Target, a DUF5666 domain-containing protein from Actinomycetota: MAVTLATLALAAPAQSAGLAKTTLTIRADGLDLSGKVKSPRSSCLGNRTVKVYKQAGSEQKPATDSVIGSDTSQRQGNVGEWSTGNSGISGKVYARTGKTAGCKGDSSETIRARR

Starting antibody Fv: VH: EVQLQQSGAELVRAGSSVKMSCKASGYTPTNDSSNWVKQRPGQGLEWIGYINAYWDFTKYNEKFKGKTTLTVDKSSSTAYMQLRSLTSEDSAVYFCARDYRGDFFRLMIYWGQGTTLTVSS VL: DIQMTQTTSSLSASLGDRVTISCRASQDISYHANWYQQKPDGTVKLLIYYTSKKQSGVPSRFSGSGSGTDYSLTISNLEQEDIATYFCQQSFHMLTTFGGGTKLEIK

In silico complex, binder last:
């Protein structure tokens, strides 16, 4: 009986270090942008804020690249799905999602959207 | 000239369903979305959802998920919205609007004239 | 959800006046503010997009400005045809939302 209180309260540090990996993808179908949120932890698939950026230079610079849209991912089976619809952007774009409780953030690859 | 022509006013009984239409003409589409917007009398605009006819993707405002089904007939350039399990809260004007612009802004550029739905008990 | 707030629900002004309609977002929307006009007959059209860009065919007396959470629509030299309700919208997030509207009347 007394053991339960001590064991429940004090195991937290190792658990808090265990953020699950997030893999964020992006695809373009013309100027319509969408992608997936992948993770070994199912609670990391949905409710993720995904922002899409226009890459101005040779590198991703989210602090200065323009945000052209965002979505909140919805879990569909074993992936999260996101879409911003027609972005209106031809050129280099990428997506990002931030860290959450239990989930690491990620940046997608840069792709080129074409008309 | 782009035109969005919506189906006529509907008077329906509570508990039933209704399906309204929005036909586009005079339009050379690129990558567009068909949006639906609700306006109750004397109130503002509320986005219901959209359907992208190009890749057949639908996104709903969570408030309307389960209430609403959006479809498109690409051959006739007609978007449809079905509302089910109607209550008096569904009485409103419903607009369709298309995001035609090929720039990076997601906009509702072309609007239909609205369809008035009245739900009676 | 990103809330868009137009605290002024109605506004009365004279022909030739300059009026400014304000809109506040509940979070930074990075210039993704758009403005729509709804005429008394119910017809809706886009006026301003991406804070300050004018849609084709919109008179030069309409302008938009803002950043972050604070955005505004300005109508200079008010004309009779400007009687309408004006809505702001954020298109930053896929779940797009509108302000409550500002009804403009000419006295």
């Amino acid at each position: 009986m007394a053991v339960t209180l001590a064991t429940l309260a004090l195991a937290a540090p190792a658990q808090s270090a265990g953020l699950a990996k997030t893999t964020l993808t992006i695809r373009a179908d013309g100027l319509d942008l969408s992608g997936k949120v992948k993770s070994p932890r199912s609670s990391c698939l949905g409710n993720r804020t995904v922002k899409v950026y226009k890459q101005a230079g040779s590198e991703q610079k989210p602090a200065t690249d323009s945000v052209i849209g965002s979505d909140t991912s919805q879990r569909q089976g074993n992936v999260g799905e996101w879409s911003t619809g027609n972005s209106g952007i031809s050129g280099k774009v990428y997506a990002r999602t931030g860290k959450t409780a239990g989930c690491k953030g990620d940046s997608s690859e840069t792709i080129r959207a074409r008309r | 000239e782009v035109q969005l022509q919506q189906s006529g006013a509907e008077l329906v009984r509570a508990g039933s369903s209704v399906k309204m239409s929005c036909k586009a003409s005079g339009y050379t589409p690129t990558n567009d979305s068909s949006n639906w917007v609700k306006q109750r009398p004397g109130q503002g605009l509320e986005w219901i959802g959209y359907i992208n006819a190009y890749w057949d993707f639908t996104k709903y405002n969570e408030k309307f998920k389960g209430k609403t089904t959006l479809t498109v007939d690409k051959s006739s350039s007609t978007a449809y919205m079905q509302l089910r399990s109607l209550t008096s809260e569904d009485s409103a004007v419903y607009f369709c609007a298309r995001d035609y612009r090929g720039d990076f802004f997601r906009l509702m550029i072309y609007w239909g004239q609205g369809t008035t739905l009245t739900v009676s008990s | 959800d990103i809330q868009m707030t137009q605290t002024t629900s109605s506004l009365s002004a004279s022909l030739g006046d300059r009026v400014t309609i304000s809109c506040r977002a509940s979070q930074d929307i990075s210039y993704h503010a758009n403005w729509y006009q709804q005429k008394p007959d119910g017809t809706v059209k886009l006026l301003i997009y991406y804070t300050s860009k004018k849609q084709s065919g919109v008179p030069s007396r309409f302008s938009g400005s803002g950043s972050g959470t604070d955005y505004s629509l300005t109508i200079s030299n008010l004309e009779q045809e400007d009687i309408a309700t004006y809505f702001c919208q954020q298109s930053f997030h896929m779940l797009t939302t509108f302000g409550g509207g500002t009804k403009l009347e000419i006295k």

The site comprises strand residues Asp29, Asp32, Ser34, Ile68 to Thr72, Gln74 and Ser83 to Asn86, with loop residues Val67 and Ser87 to Ile89. Binder residues carry H: (heavy) or L: (light), target residues have no prefix, and numbering is sequential along each chain. Every structure and binding outcome here is computed rather than measured. Each round is compared with the template, the best design so far.

Against the starting template, H:F57R likely wins on binding by a wide margin. In CDR-H2, H:Phe57 rests against Ser83, whereas H:Arg57 forms salt bridges with Asp29 and Asp32 and a hydrogen bond with Ser34. Complementing this acidic pair appears to outweigh the nearby like charge of Arg27. The variant becomes the template.

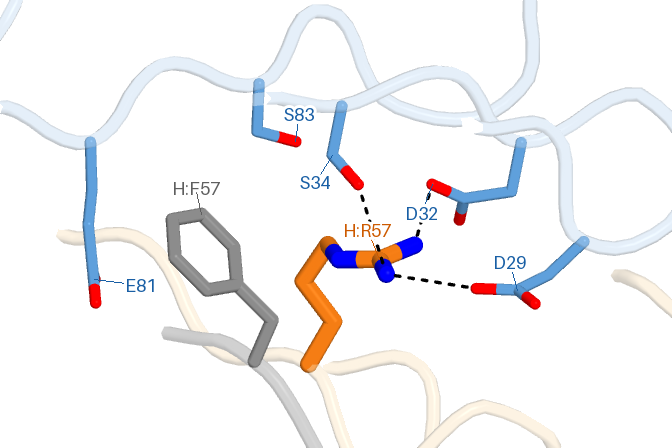
H:F57R near Asp29, Asp32, Ser34 and Ser83, with the old side chain gray, the new one orange and target residues blue. The close-ups each come from a single predicted structure, whose polar contacts are dashed; the text counts only contacts that most of the models share.

The predicted effect of L:M94T on binding is positive. Like the methionine, L:Thr94 in CDR-L3 makes a backbone hydrogen bond with Ser70 and lies against Asp71 and Thr84. It adds a hydrogen bond to Asp71, which suggests that a small hydroxyl side chain suits this polar spot. The replacement is kept.

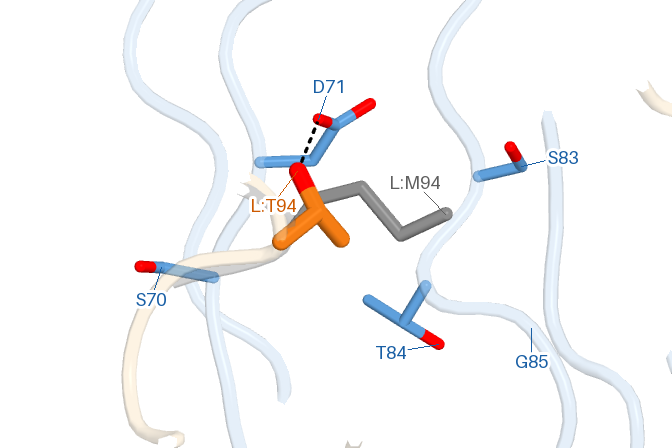
L:M94T beside Ser70, Asp71 and Thr84.

Against the target, the H:N31I/H:Y100D/H:D103F variant is predicted to perform worse than the template. In CDR-H1, H:Ile31 loses the asparagine's faint contact with Asn86. In CDR-H3, neither residue at H:100 engages the target steadily, while H:Phe103 makes a backbone hydrogen bond with Gly88, which the aspartate only grazes. These contacts do not explain the loss, and all three replacements are dropped.

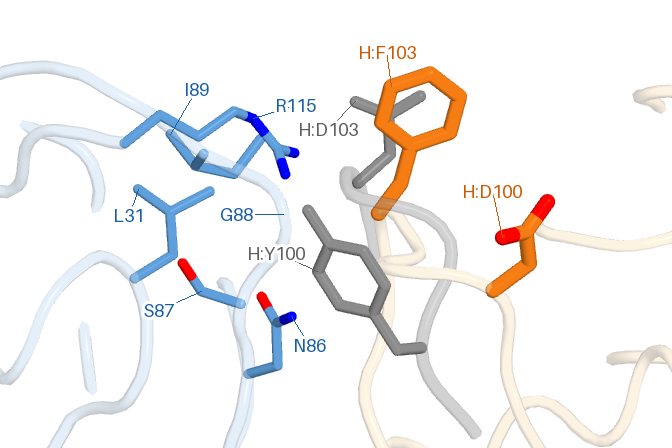
H:D103F and H:Y100D, shown with Asn86, Ser87, Gly88, Ile89 and Arg115.

H:R106H is expected to leave the strength of the complex about unchanged. Arginine and histidine at this CDR-H3 position both form a hydrogen bond to the Thr84 backbone, so the long, charged side chain seems dispensable. The template retains H:Arg106.

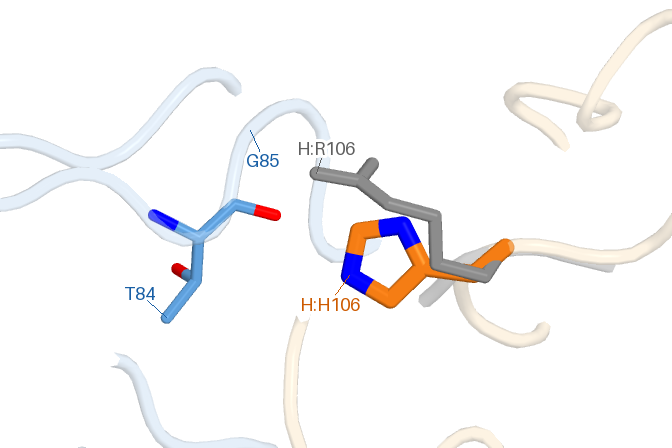
H:R106H next to Thr84 and Gly85.

Predicted affinity improves after H:W55Y/H:F105G. In CDR-H2, H:Tyr55 keeps the tryptophan's contact with Asp29 and Asp32 and adds a hydrogen bond to Asp29. In CDR-H3, H:Gly105 gives up the phenylalanine's packing against Gly69, Thr84 and Ser87 for a backbone hydrogen bond with Ser87, perhaps because the loop can approach more closely. H:Arg57 also gains a hydrogen bond to Ser83. Either replacement could account for the gain, and both are carried forward.

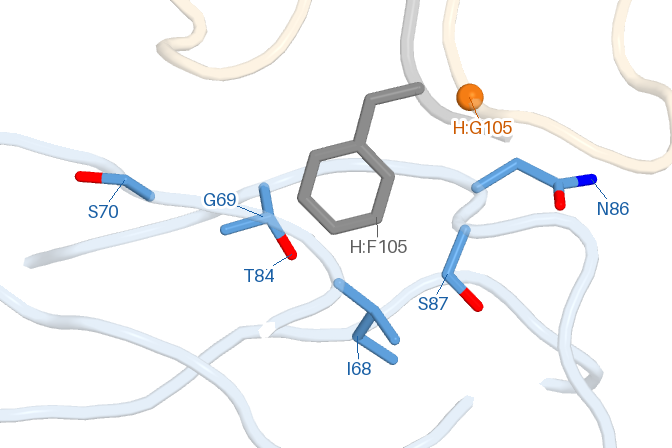
H:F105G with Gly69, Thr84 and Ser87.

Against the template, H:Y50H/L:H93Q likely loses on binding. Position H:50 in CDR-H2 is peripheral with either residue. In CDR-L3, L:His93 lies along Ser70 to Thr72 and forms hydrogen bonds with the Thr72 side chain and backbone, whereas L:Gln93 merely brushes Ser70. Losing that anchor is a plausible cause, although the CDR-H2 contacts also shift. The template stands.

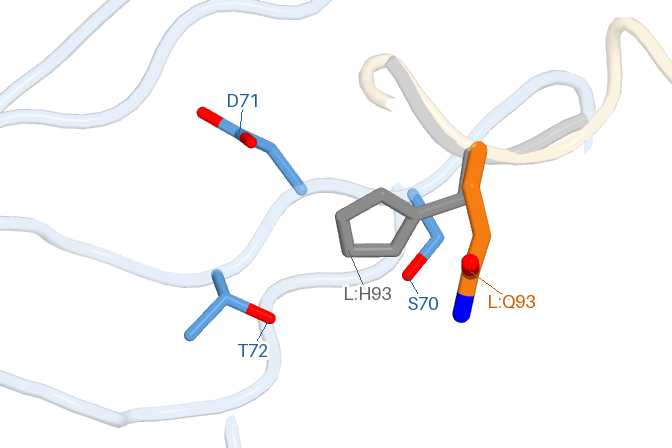
L:H93Q beside Ser70, Asp71 and Thr72.

The predicted effect of H:K59E/H:R101N/H:D103T is strongly negative. In the template, H:Lys59 in CDR-H2 forms a salt bridge with Asp71, while in CDR-H3, H:Asp103 pairs with Arg115 and H:Arg101 grazes Asn86. The variant cannot be placed reliably on the target, so its contacts are unknown. Removing these charge pairs and putting glutamate near Asp71 may be responsible, but no replacement is isolated. None is kept.

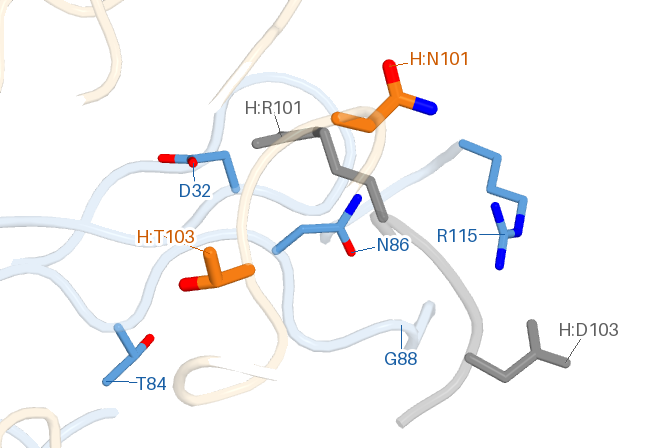
H:D103T and H:R101N laid onto the earlier design's pose, with Asp32, Asn86, Gly88 and Arg115.

The H:Y55R/H:R101I/L:F92L variant is predicted to perform better than the template. H:Arg55 replaces the tyrosine's hydrogen bond to Asp29 with salt bridges to Asp29 and Asp32 and a hydrogen bond to the Asp29 backbone. H:Ile101 settles against Asn86, which the arginine hardly reaches. In CDR-L3, L:Leu92 makes less contact with Ser70 than phenylalanine, but preserves the backbone hydrogen bond to it and the packing against Val67 and Gly69. Better charge matching is an attractive explanation, though the contributions cannot be separated. All three enter the template.

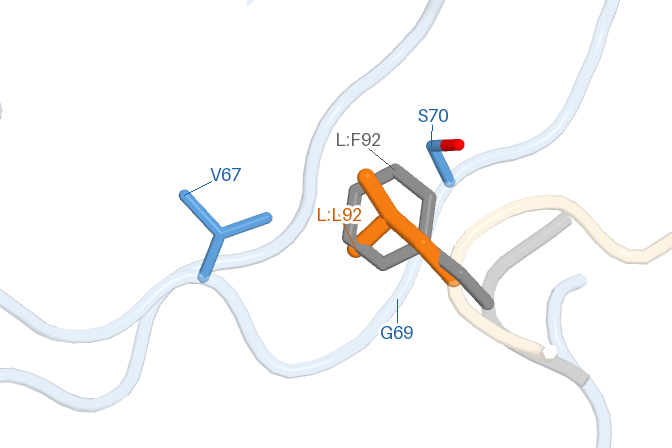
L:F92L near Val67, Gly69 and Ser70.

L:S30R is expected to weaken the complex greatly. In CDR-L1, L:Ser30 only skims Val67, while L:Arg30 lies against it. A bulky charge may be poorly accommodated beside this nonpolar residue, but the contacts do not account for so large a loss. The serine stays.

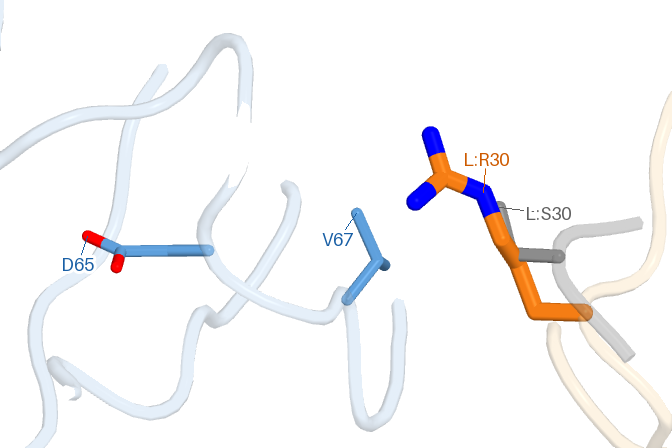
L:S30R with Asp65 and Val67.

Predicted affinity falls after L:H93E. L:Glu93 loses the histidine's hydrogen bonds to Thr72 and contact with Asp71, leaving only a light touch on Ser70. Neighboring L:Thr94 gains hydrogen bonds to the target backbone but no longer rests against Asp71 and Thr84. Repulsion from Asp71 may contribute, yet neutral glutamine also loses the Thr72 bonds, which points to the fit of the histidine itself. L:His93 is retained.

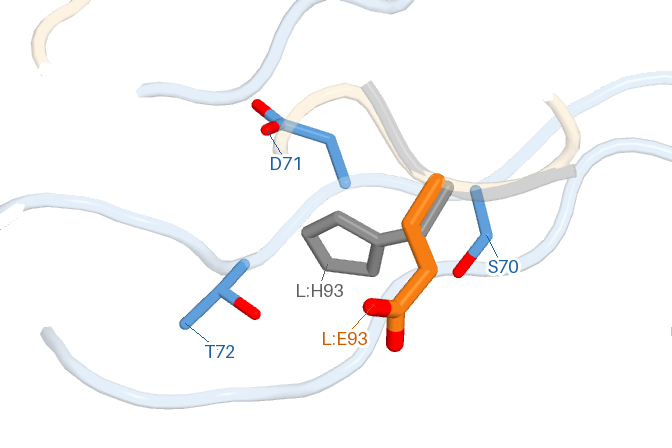
L:H93E beside Ser70, Asp71 and Thr72.

Against the template, H:F104R likely ties on binding. In CDR-H3, H:Phe104 has marginal contact with Ser87, as H:Arg104 does with Gly88. The position probably lies too far from the target for this change in chemistry to matter. The template is unchanged.

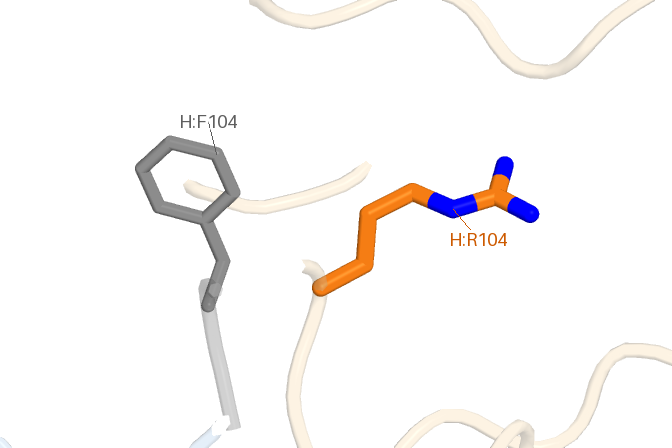
H:F104R, with the old binder laid onto the new pose and no target residue close enough to be drawn.

The predicted effect of H:R55Y/H:G102R/L:H93F is strongly negative. H:Tyr55 contacts Asp29, Asp32 and Asn86 but lacks the arginine's salt bridges and hydrogen bond. H:Arg102 in CDR-H3, like the glycine, only grazes Ser87 and Gly88. L:Phe93 lies against Thr49 and Ser70, and its ring cannot supply the histidine's hydrogen bonds to Thr72. L:Thr94 also loses its hydrogen bond to Asp71. Weakening the polar anchors of both chains at once may explain the size of the loss. The variant is set aside.

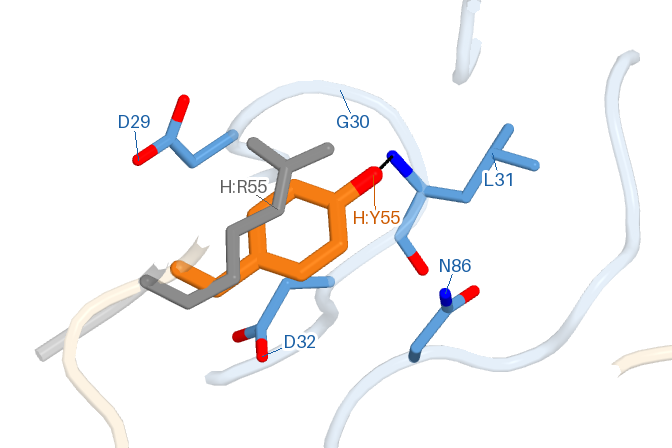
H:R55Y, with the old binder laid onto the new pose, near Asp29, Asp32 and Asn86.

The H:R55E variant is predicted to perform worse than the template. H:Glu55 gives up the arginine's interactions with Asp29 and turns its salt bridge to Asp32 into a meeting of like charges. This single replacement supports the inference that the acidic pair prefers a positive partner to a negative one. H:Arg55 stays.

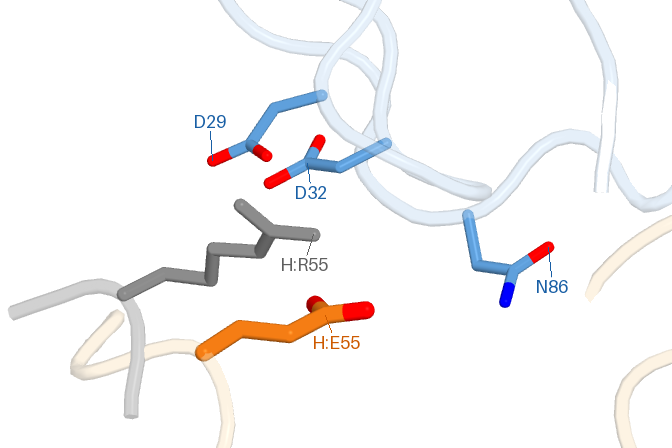
H:R55E with Asp29, Asp32 and Asn86.

H:R57D/H:R106F is expected to weaken the complex greatly. H:Asp57 keeps a hydrogen bond to Ser83 but loses the salt bridge to Asp32, and H:Arg55 loses its own to Asp29. Position H:106 has only faint contacts in this template, with either arginine or phenylalanine. Given the first round, charge reversal at H:57 is the likelier cause, though it is not tested alone. Neither replacement is kept.

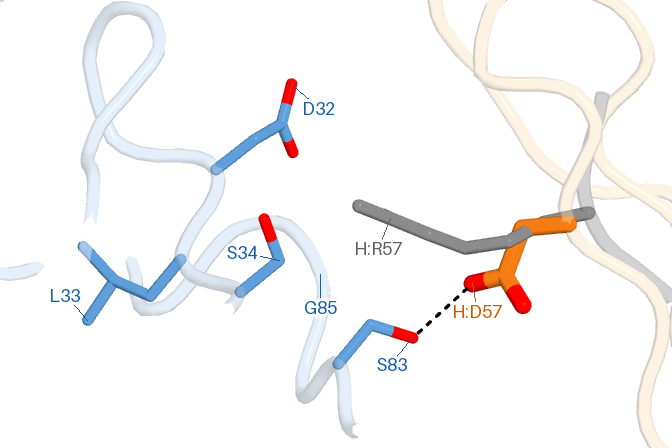
H:R57D near Asp32, Ser34 and Ser83.

The best design is the template from the eighth round, which carries H:W55R/H:F57R/H:R101I/H:F105G/L:F92L/L:M94T. Its interface is modelled with confidence, and it is predicted to bind far better than the starting Fv.

Final sequence: VH: EVQLQQSGAELVRAGSSVKMSCKASGYTPTNDSSNWVKQRPGQGLEWIGYINAYRDRTKYNEKFKGKTTLTVDKSSSTAYMQLRSLTSEDSAVYFCARDYIGDFGRLMIYWGQGTTLTVSS VL: DIQMTQTTSSLSASLGDRVTISCRASQDISYHANWYQQKPDGTVKLLIYYTSKKQSGVPSRFSGSGSGTDYSLTISNLEQEDIATYFCQQSLHTLTTFGGGTKLEIK

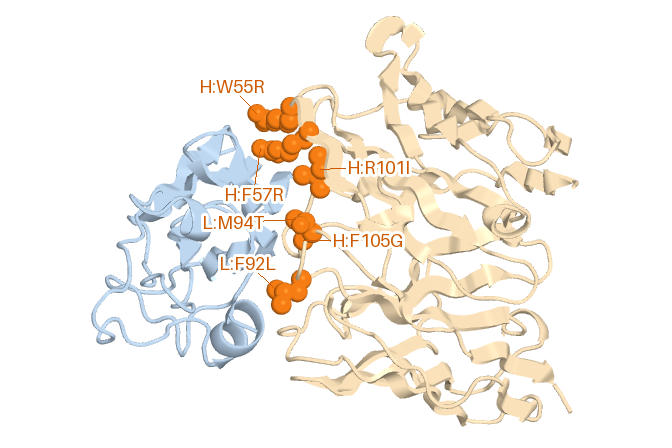
The final complex, with the target pale blue, the binder pale orange and side chains that differ from the start shown as orange spheres.

The predictions favor a basic CDR-H2 facing the target's aspartates: H:Arg55 at Asp29 and Asp32, H:Arg57 at Asp32 and Ser83, and H:Lys59 at Asp71 and Ser83. In CDR-L3, they favor backbone hydrogen bonds from L:92 and L:94 to Ser70, histidine at L:93 for Thr72, and a small hydroxyl side chain at L:94 for Asp71. L:His32 in CDR-L1 adds a hydrogen bond to the Val67 backbone and contact with Ile68. Leucine at L:92, isoleucine at H:101 and glycine at H:105 fit the best design, though each is tested only alongside other replacements. Arginine at H:104 and histidine at H:106 appear tolerated without benefit. The predictions argue against arginine at L:30, against replacing L:His93 with glutamate, glutamine or phenylalanine, and against acidic side chains at H:55 and probably H:57 and H:59.